Fitting an antibody to an acidic edge of a DUF5655 protein

How can an antibody hold a surface that mixes carboxylates, a lysine, exposed backbone and a few nonpolar side chains? Charged and polar groups give up water when covered, so they need well-placed partners. That is the problem posed by this site on a bacterial DUF5655 domain-containing protein.

Target sequence: MELILEEESISANSMKNCHKIMLDIFGDDVRLVKYWGPVQMNVFYLEYHYSPCDYKIILECERGFIVIKVQNTDGDVFRPSMLFPEAKHFHYAAVEKDVLQLTELTRKAIKENLIIFEPA

Starting antibody variable domains: VH: QVQLQQSGADLVRPGASVKLSCTASGFSITDESVHWVKQRPEQGLEWIGRILGGLGSAKYAPKFQDKATLTADTSSNTAYLQLSSLTSEDTAVYYCGRLSNVNSWGQGTTLTVSS VL: DIVMTQSQKLMSTSVGDRVSITCKASQIIRKYLAWYQQKPGQSPKPLIYLASRRNTGVPDRFTGSGSGTDFTLTINNVQSDDLADYFCLQNYGLHRTFGAGTKLELK

Predicted structure:
């Protein structure tokens, strides 16, 4: 699925950048399967299928702040903030370094087998 | 509340096929896998496989790869286990369930394969 | 596949005792281990997830411990209602596997 946004805006550019970083970091391991937004106050949602393990990787933006969630096939969840101190601060969708950091920590947790999934 | 309601007991002849059902409530089989488990009398539990309705693909234990077929109907929130070429070794109770960290099991379906 | 070994098939105990049931994985599974209780004619009942966390409604006399390959379910102050089969399940790999079970009975 391609990300197709009709309007140019700060929110739309942030959403496009988040998507580009997800593809850059995860490569062919992820594909976009669902998205929603952007809407007022910089709110959007990007959902990816991570094919090696059939995880959902979900990037949500609420009022410009992003959270990444990994969900396994049983519906249990992981967020980088559960494991990494540097993920416990607010991360901004408009700040490329923030999106990179959160995405890289997510990939690290997966590839290094560090995830402990919690009930949703 | 989460519940899994399984189809009733079945008596079948060797060589036949059977399709067992498992209807979930309180969660969506699109988003959470349904697992299937076999238990023969006075024996342990064997994991057959799981299906995630949103992906439409199943994973199987090697022992069951040529015996079992898992399907899902997300519109009715129902998972199915089909067993083929039945033999007496297929006589068992079959459970469906969520095998997540917080899980629940159906009541089981007794299958008897007898001449 | 990951083999789960419960070396004790049958354990005899008395009410009030402390009993430990073990489960060993053929490879490191970290904390991805669950314990179940099953009584005759019933579906398995979840007891422990993530090696040490009790499921809702499970009495605190049931405790789980271990990480890596060696896991233990401990039942303190055994009650007659605790007489059942107990088995472990790993959910680390793509394929789930169960231990063969341990039957707990009265002396």
């Amino acid at each position: 699925m391609e990300l197709i946004l009709e309007e140019e805006s700060i929110s739309a550019n942030s959403m496009k950048n988040c998507h580009k970083i997800m593809l850059d970091i995860f490569g062919d391991d992820v594909r976009l399967v669902k998205y929603w937004g952007p809407v007022q106050m910089n709110v959007f949602y990007l959902e990816y299928h991570y094919s090696p393990c059939d995880y959902k990787i979900i990037l949500e933006c609420e009022r410009g702040f992003i959270v990444i969630k990994v969900q396994n096939t049983d519906g249990d969840v992981f967020r980088p903030s559960m494991l990494f101190p540097e993920a416990k601060h607010f991360h901004y969708a408009a700040v490329e370094k923030d999106v990179l950091q959160l995405t890289e920590l997510t990939r690290k947790a997966i590839k290094e087998n560090l995830i402990i999934f919690e009930p949703a | 509340q989460v519940q899994l309601q399984q189809s009733g007991a079945d008596l079948v002849r060797p060589g036949a096929s059977v399709k067992l059902s498992c209807t979930a409530s309180g969660f969506s089989i699109t988003d959470e896998s349904v697992h299937w488990v076999k238990q023969r009398p006075e024996q342990g539990l064997e994991w057959i496989g799981r299906i995630l309705g949103g992906l439409g693909s199943a994973k199987y234990a090697p022992k069951f790869q040529d015996k079992a077929t898992l399907t899902a109907d997300t519109s009715s929130n129902t998972a199915y286990l089909q067993l083929s070429s039945l033999t007496s070794e297929d006589t068992a109770v079959y459970y469906c369930g969520r095998l997540s960290n917080v899980n629940s099991w159906g009541q089981g379906t007794t299958l008897t394969v007898s001449s | 596949d990951i083999v789960m070994t419960q070396s004790q098939k049958l354990m005899s105990t008395s009410v009030g005792d402390r009993v430990s049931i073990t489960c060993k994985a053929s490879q490191i599974i970290r904390k991805y281990l669950a314990w179940y209780q099953q009584k005759p004619g019933q579906s398995p009942k979840p007891l422990i997830y993530l090696a040490s966390r009790r499921n809702t409604g499970v009495p605190d006399r049931f405790t789980g411990s271990g990480s890596g390959t060696d896991f233990t379910l401990t039942i303190n102050n055994v009650q007659s209602d605790d007489l059942a089969d107990y088995f472990c399940l790993q959910n680390y790999g793509l394929h789930r596997t169960f231990g063969a079970g341990t039957k707990l009975e009265l002396k």

Every structure and every gain or loss described here is a computational estimate, with nothing measured. Numbering runs sequentially along each chain, and antibody residues are labelled heavy-chain or light-chain. Each variant is compared with the parent, the best design up to that point.

Q: Heavy-chain D31 forms a salt bridge with target K56, and heavy-chain V102 rests on target P119. What does D31→N + V102→I do?

A: It is predicted to be severely damaging, with no reliable binding pose. Asparagine lacks the charge that pairs with lysine, and isoleucine may crowd the proline. Either could be responsible.

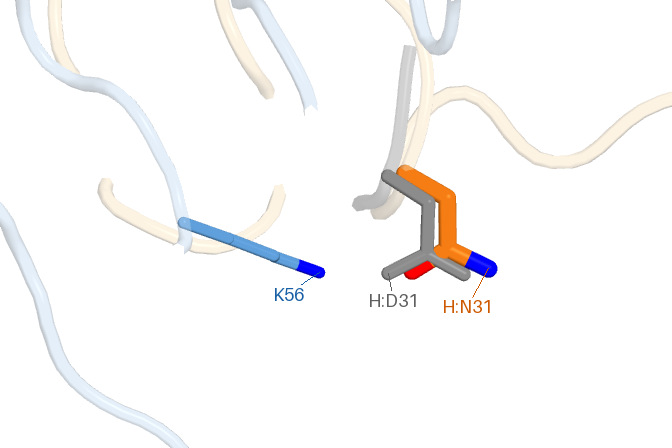
Heavy-chain D31→N is placed on the parent's pose near K56, with the old side chain gray, the new one orange and target residues blue. Dashes in these pictures mark polar contacts in a single prediction; the text goes by what most predictions agree on, which may be fewer bonds.

Q: Heavy-chain S100 lies against target D74, and light-chain Y49 against target P119. How does S100→L + Y49→V fare?

A: Predicted binding is sharply reduced, and the antibody's placement becomes uncertain. Leucine may be too bulky and nonpolar beside the aspartate, while valine may not reach the proline.

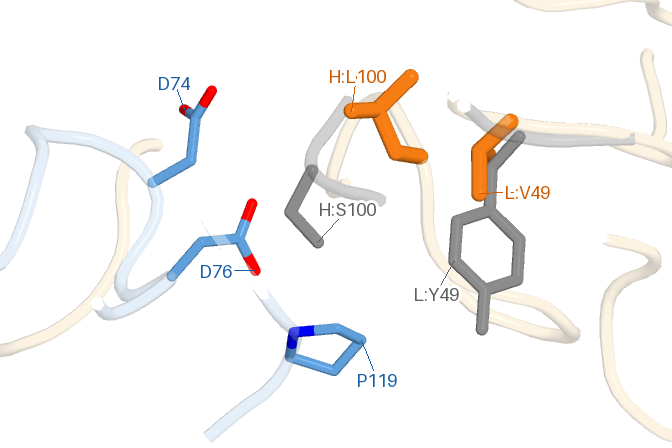
Heavy-chain S100→L + light-chain Y49→V is placed on the parent's pose near D74, D76 and P119.

Q: Heavy-chain S33 hydrogen-bonds to the backbone of target T73, and heavy-chain L55 touches target H49 and D54. What follows from S33→Y + L55→T?

A: The pair is predicted to be strongly deleterious, leaving no credible complex. Tyrosine may not fit where serine approaches the backbone so closely, and threonine offers less packing surface than leucine.

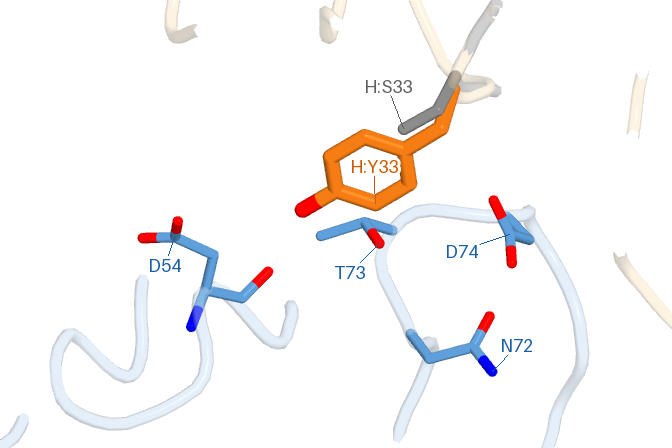
Heavy-chain S33→Y is placed on the parent's pose near D54, T73 and D74.

Q: Heavy-chain H35 hydrogen-bonds to target D74, and light-chain R30 to the backbone of target N113, L114 and I115. What about H35→A + R30→V?

A: Predicted binding is greatly reduced, with no settled pose. Neither new side chain can hydrogen-bond, which probably costs contacts in two parts of the site.

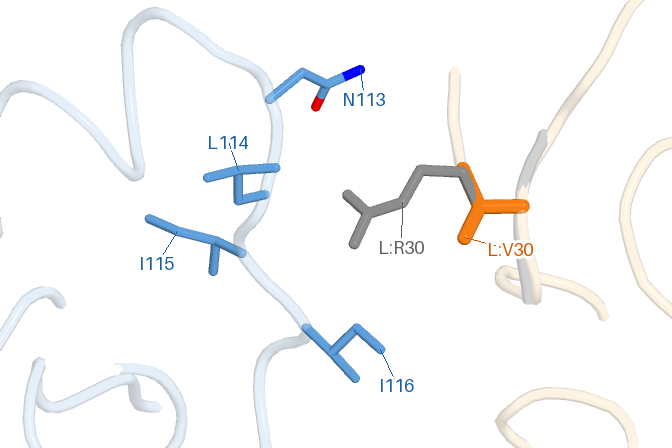
Light-chain R30→V is placed on the parent's pose near N113, L114, I115 and I116.

Q: Heavy-chain D31 pairs with target K56, and light-chain R30 binds the target backbone. What is the effect of D31→Q + R30→K?

A: It is predicted to be highly damaging, and no dependable arrangement emerges. Glutamine removes the negative charge, while lysine stays positive but cannot spread hydrogen bonds as arginine does. Both may contribute.

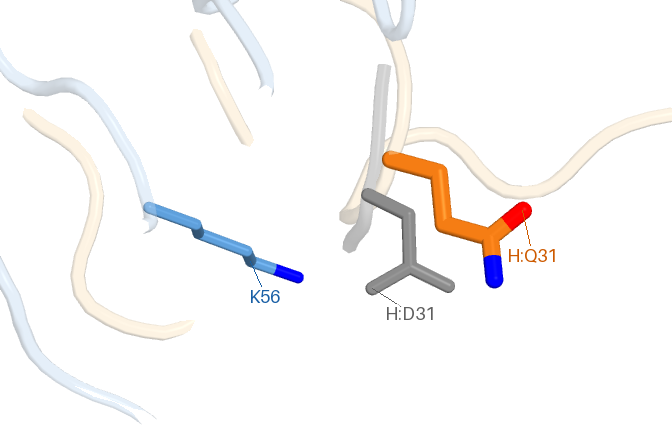
Heavy-chain D31→Q is placed on the parent's pose near K56.

Q: Heavy-chain N101 contacts target D76, F117 and P119, and light-chain R96 forms a salt bridge with target D74. How does N101→D + R96→G turn out?

A: Predicted binding is heavily reduced, and the docking is unresolved. Adding an acid beside D76 while removing the countercharge of D74 plausibly makes this acidic patch repel the antibody.

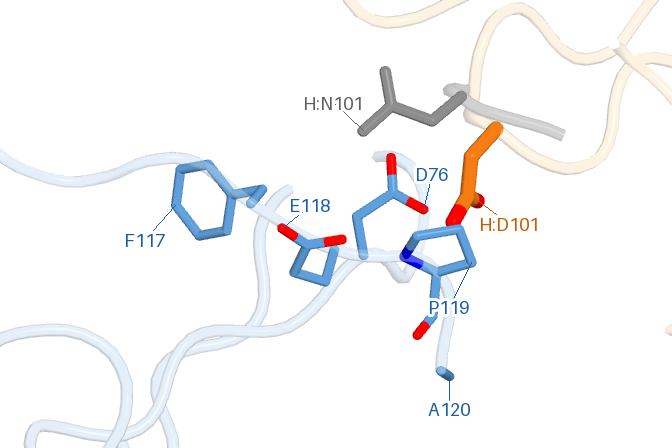
Heavy-chain N101→D is placed on the parent's pose near D76, F117, E118 and P119.

Q: Heavy-chain D31 meets target K56, while heavy-chain L99 only grazes target D74. What comes of D31→A + L99→F?

A: The variant is predicted to be very deleterious, without a trustworthy pose. A third neutral replacement for D31 suggests that its charge matters, although phenylalanine could also crowd the loop.

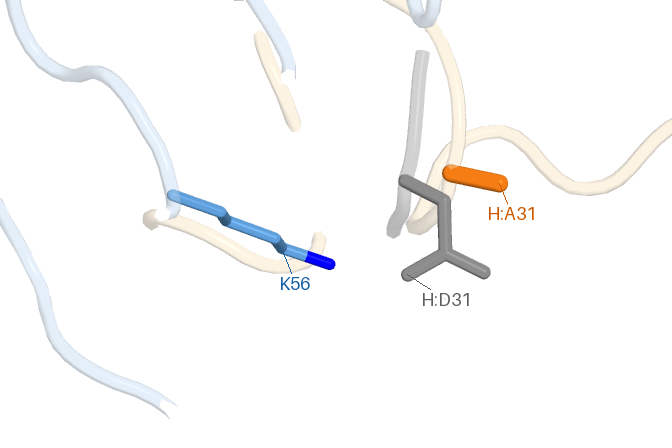
Heavy-chain D31→A is placed on the parent's pose near K56.

Q: Heavy-chain S33 binds the backbone of target T73, and light-chain Y49 covers target P119. What happens with S33→K + Y49→F?

A: Predicted binding is much reduced, and no clear complex forms in the model. Phenylalanine keeps the ring, so the long lysine is the likelier problem, despite the acids nearby.

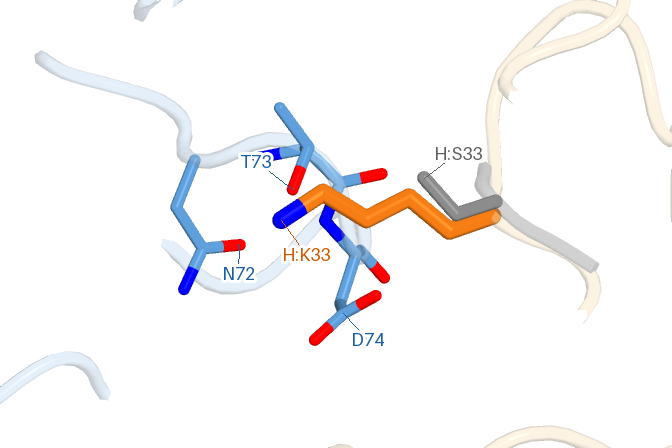
Heavy-chain S33→K is placed on the parent's pose near N72, T73 and D74.

Q: Heavy-chain S100 lies against target D74, and light-chain Y92 packs and hydrogen-bonds with target N113. What does S100→G + Y92→F bring?

A: It is predicted to be advantageous and becomes the parent. G100 only brushes D74 and D76, and F92 only brushes N113, so added contact does not explain the gain. Glycine may let the loop settle more easily, which would fit the earlier leucine result.

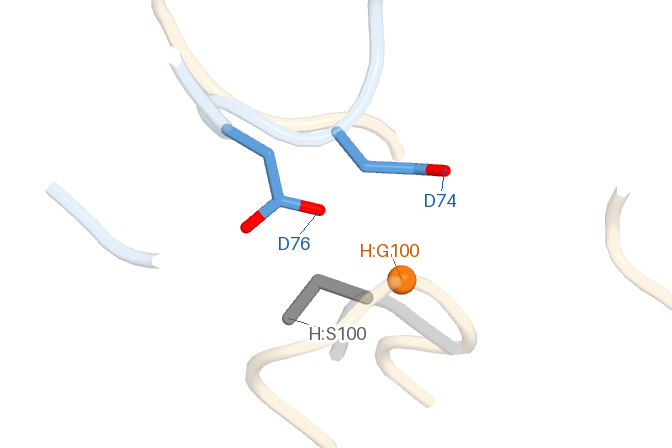
Heavy-chain S100→G is shown with D74 and D76.

Q: Heavy-chain D31 pairs with target K56, and heavy-chain E32 packs against target D74. How does D31→E + E32→Q perform?

A: Predicted binding is improved, and both mutations are carried forward. E31 keeps the salt bridge and adds a hydrogen bond to target Q71, while Q32 still packs against D74. The backbone of heavy-chain T30 now bonds to K56, and heavy-chain L55 trades target D54 for target V33. The pair probably preserves a useful charge while removing one that repels D74.

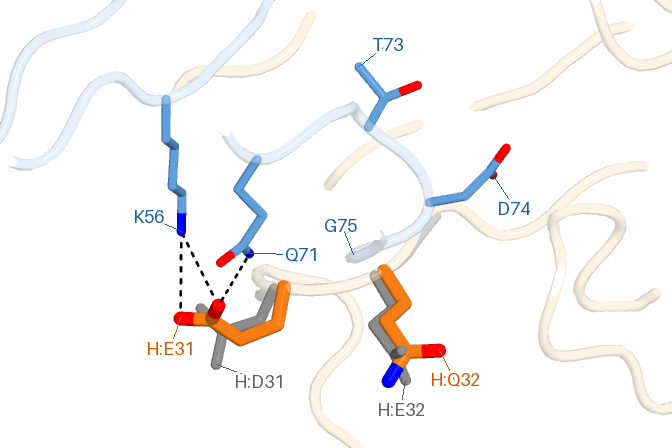
Heavy-chain D31→E + E32→Q is shown with K56, Q71 and D74.

Q: Light-chain K31 and L94 make no lasting contact with the target. What does K31→A + L94→Q do?

A: The pair is predicted to be beneficial and joins the parent. A31 stays clear of the target, while Q94 lightly touches target C53 and D54. Heavy-chain V102 gains packing on P119, but hydrogen bonds from heavy-chain S57 to D54 and heavy-chain N101 to D76 disappear. Glutamine may suit this polar edge, though the contacts give no clear explanation.

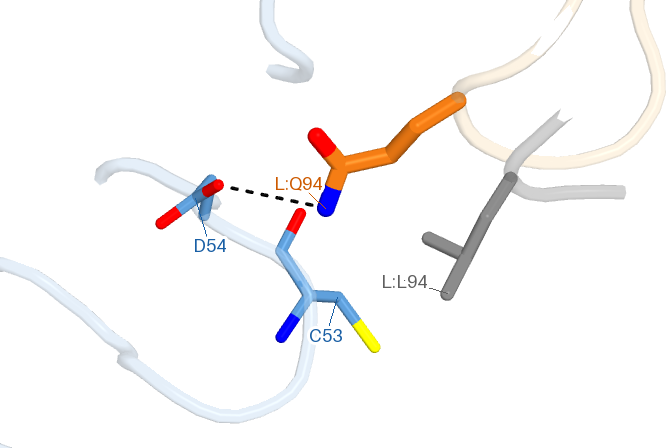
Light-chain L94→Q is shown with C53 and D54.

Q: Heavy-chain S33 bonds to target T73, and light-chain Y49 rests on target P119. What is the result of S33→I + Y49→H?

A: It is predicted to be severely deleterious, with the binding mode left uncertain. Branched isoleucine may obstruct the approach to T73, and histidine may cover the proline less well.

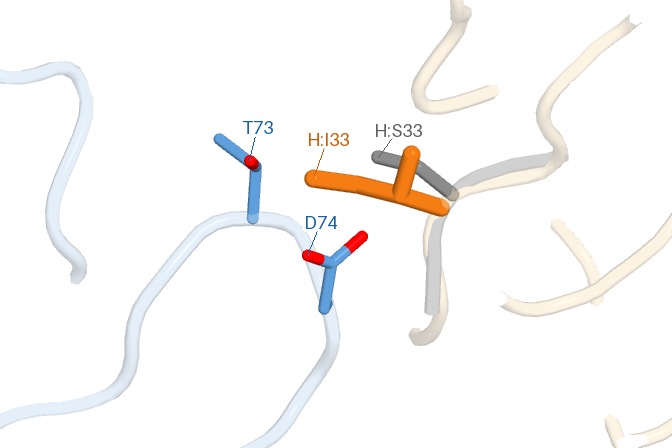
Heavy-chain S33→I is placed on the parent's pose near T73 and D74.

Q: Heavy-chain Q32 packs against target D74, and heavy-chain S33 bonds to target T73. How does Q32→T + S33→Q fare?

A: Predicted binding is steeply reduced, with no convincing pose. Glutamine can hydrogen-bond, so size may matter more than polarity at position 33, though threonine could also disturb the loop.

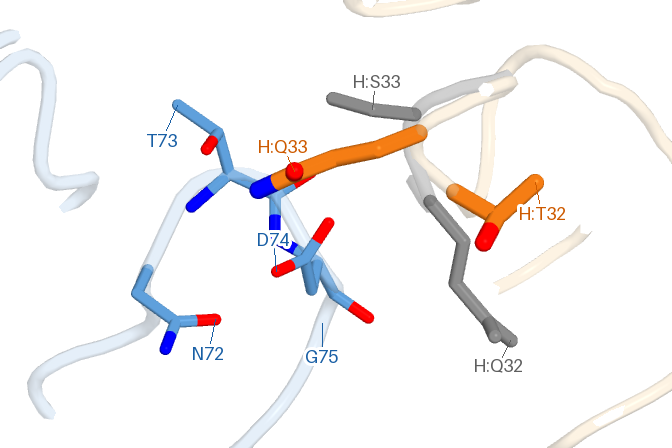
Heavy-chain Q32→T + S33→Q is placed on the parent's pose near T73, D74 and G75.

Q: Heavy-chain L99 skims target D74, with which light-chain R96 forms a salt bridge. What follows from L99→R + R96→H?

A: The variant is predicted to be strongly damaging. R99 bonds to the D74 backbone and forms a salt bridge with D76, and heavy-chain S33 and S57 gain hydrogen bonds. However, H96 loses touch with the target, heavy-chain T30 and E31 release K56, and E31 also leaves Q71. The new bonds apparently cannot replace the two lost salt bridges.

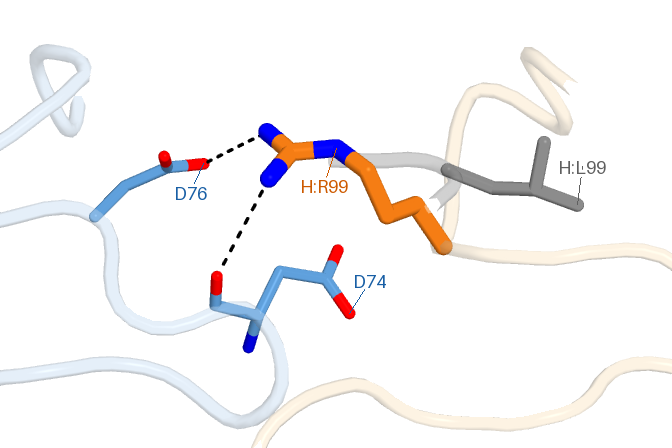
Heavy-chain L99→R is shown with D74 and D76.

Q: Heavy-chain V102 packs on target P119, and light-chain Y32 bonds to the backbone of target I115 and touches I116. What about V102→T + Y32→W?

A: Predicted binding is reduced. T102 makes only glancing contact with D76 and P119, while W32 packs against I116 and F117 without the backbone bond. Heavy-chain S57 regains its bond to D54. Weaker nonpolar cover on the proline, or the bulk of tryptophan, may explain the loss.

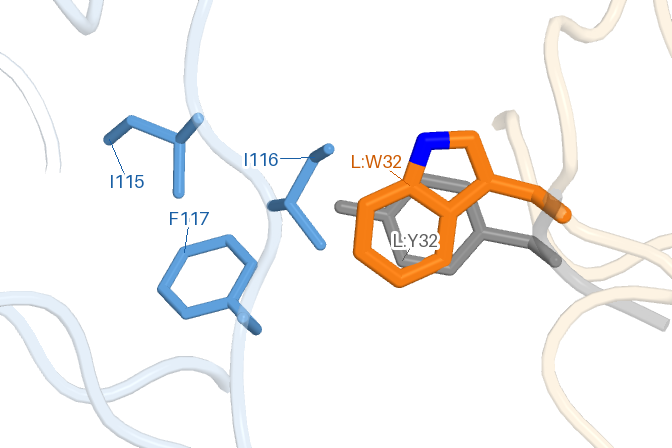
Light-chain Y32→W is shown with I115, I116 and F117.

Q: The backbone of heavy-chain T30 bonds to target K56, and light-chain Y32 contacts target I115 and I116. What does T30→S + Y32→N bring?

A: It is predicted to be advantageous and becomes the parent. Neither new residue keeps a steady target contact. Light-chain Q94 now packs on C53, heavy-chain N101 swaps its backbone bond to D76 for a side-chain one, and heavy-chain E31 loses Q71. Smaller residues may allow better seating, but the contacts leave the gain largely unexplained.

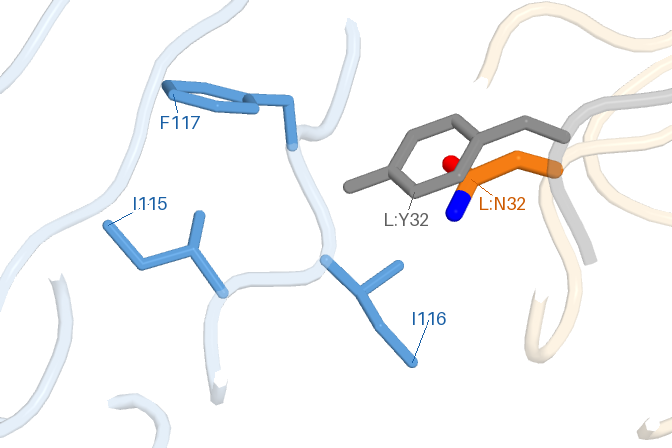
Light-chain Y32→N is shown with I115, I116 and F117.

Q: Heavy-chain S33 holds the backbone of target T73, and light-chain F92 brushes target N113. How does S33→M + F92→M turn out?

A: Predicted binding is drastically reduced, with no well-defined pose. Even flexible methionine may be too large at position 33, although losing the ring at 92 could contribute.

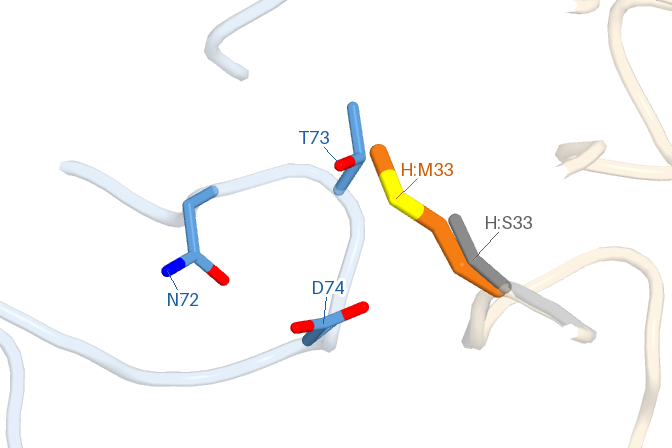
Heavy-chain S33→M is placed on the parent's pose near N72, T73 and D74.

The best design carries heavy-chain T30→S + D31→E + E32→Q + S100→G and light-chain K31→A + Y32→N + Y92→F + L94→Q. Its predicted binding is greatly improved over the start, and its interface is modelled with confidence.

Final sequences: VH: QVQLQQSGADLVRPGASVKLSCTASGFSISEQSVHWVKQRPEQGLEWIGRILGGLGSAKYAPKFQDKATLTADTSSNTAYLQLSSLTSEDTAVYYCGRLGNVNSWGQGTTLTVSS VL: DIVMTQSQKLMSTSVGDRVSITCKASQIIRANLAWYQQKPGQSPKPLIYLASRRNTGVPDRFTGSGSGTDFTLTINNVQSDDLADYFCLQNFGQHRTFGAGTKLELK

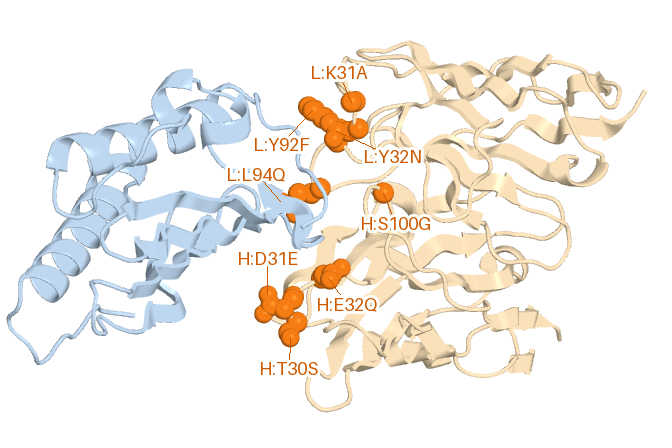
The final complex is shown with the target pale blue, the antibody pale orange and the changed side chains as orange spheres.

Because mutations come in pairs, preferences at single positions remain inferences. The predictions favor matched charges: an acid at heavy-chain 31 for target K56, and arginines at heavy-chain 50, light-chain 53 and light-chain 96 for target D54, E118 and D74, respectively. Around target D74 and D76, they favor polar partners in heavy-chain Q32, H35 and N101, with little bulk at heavy-chain 100. Heavy-chain 33 appears to need its small serine against the T73 backbone.

Target P119 is best covered by heavy-chain V102 and light-chain Y49. In the final model, light-chain R30 packs on target I116 and light-chain Q94 bonds to the backbone of target C53, while tyrosine is dispensable at light-chain 32 and 92. The predictions argue against enlarging heavy-chain 33, neutralizing heavy-chain 31, removing the light-chain arginine that pairs with D74, or placing acids beside D74 and D76.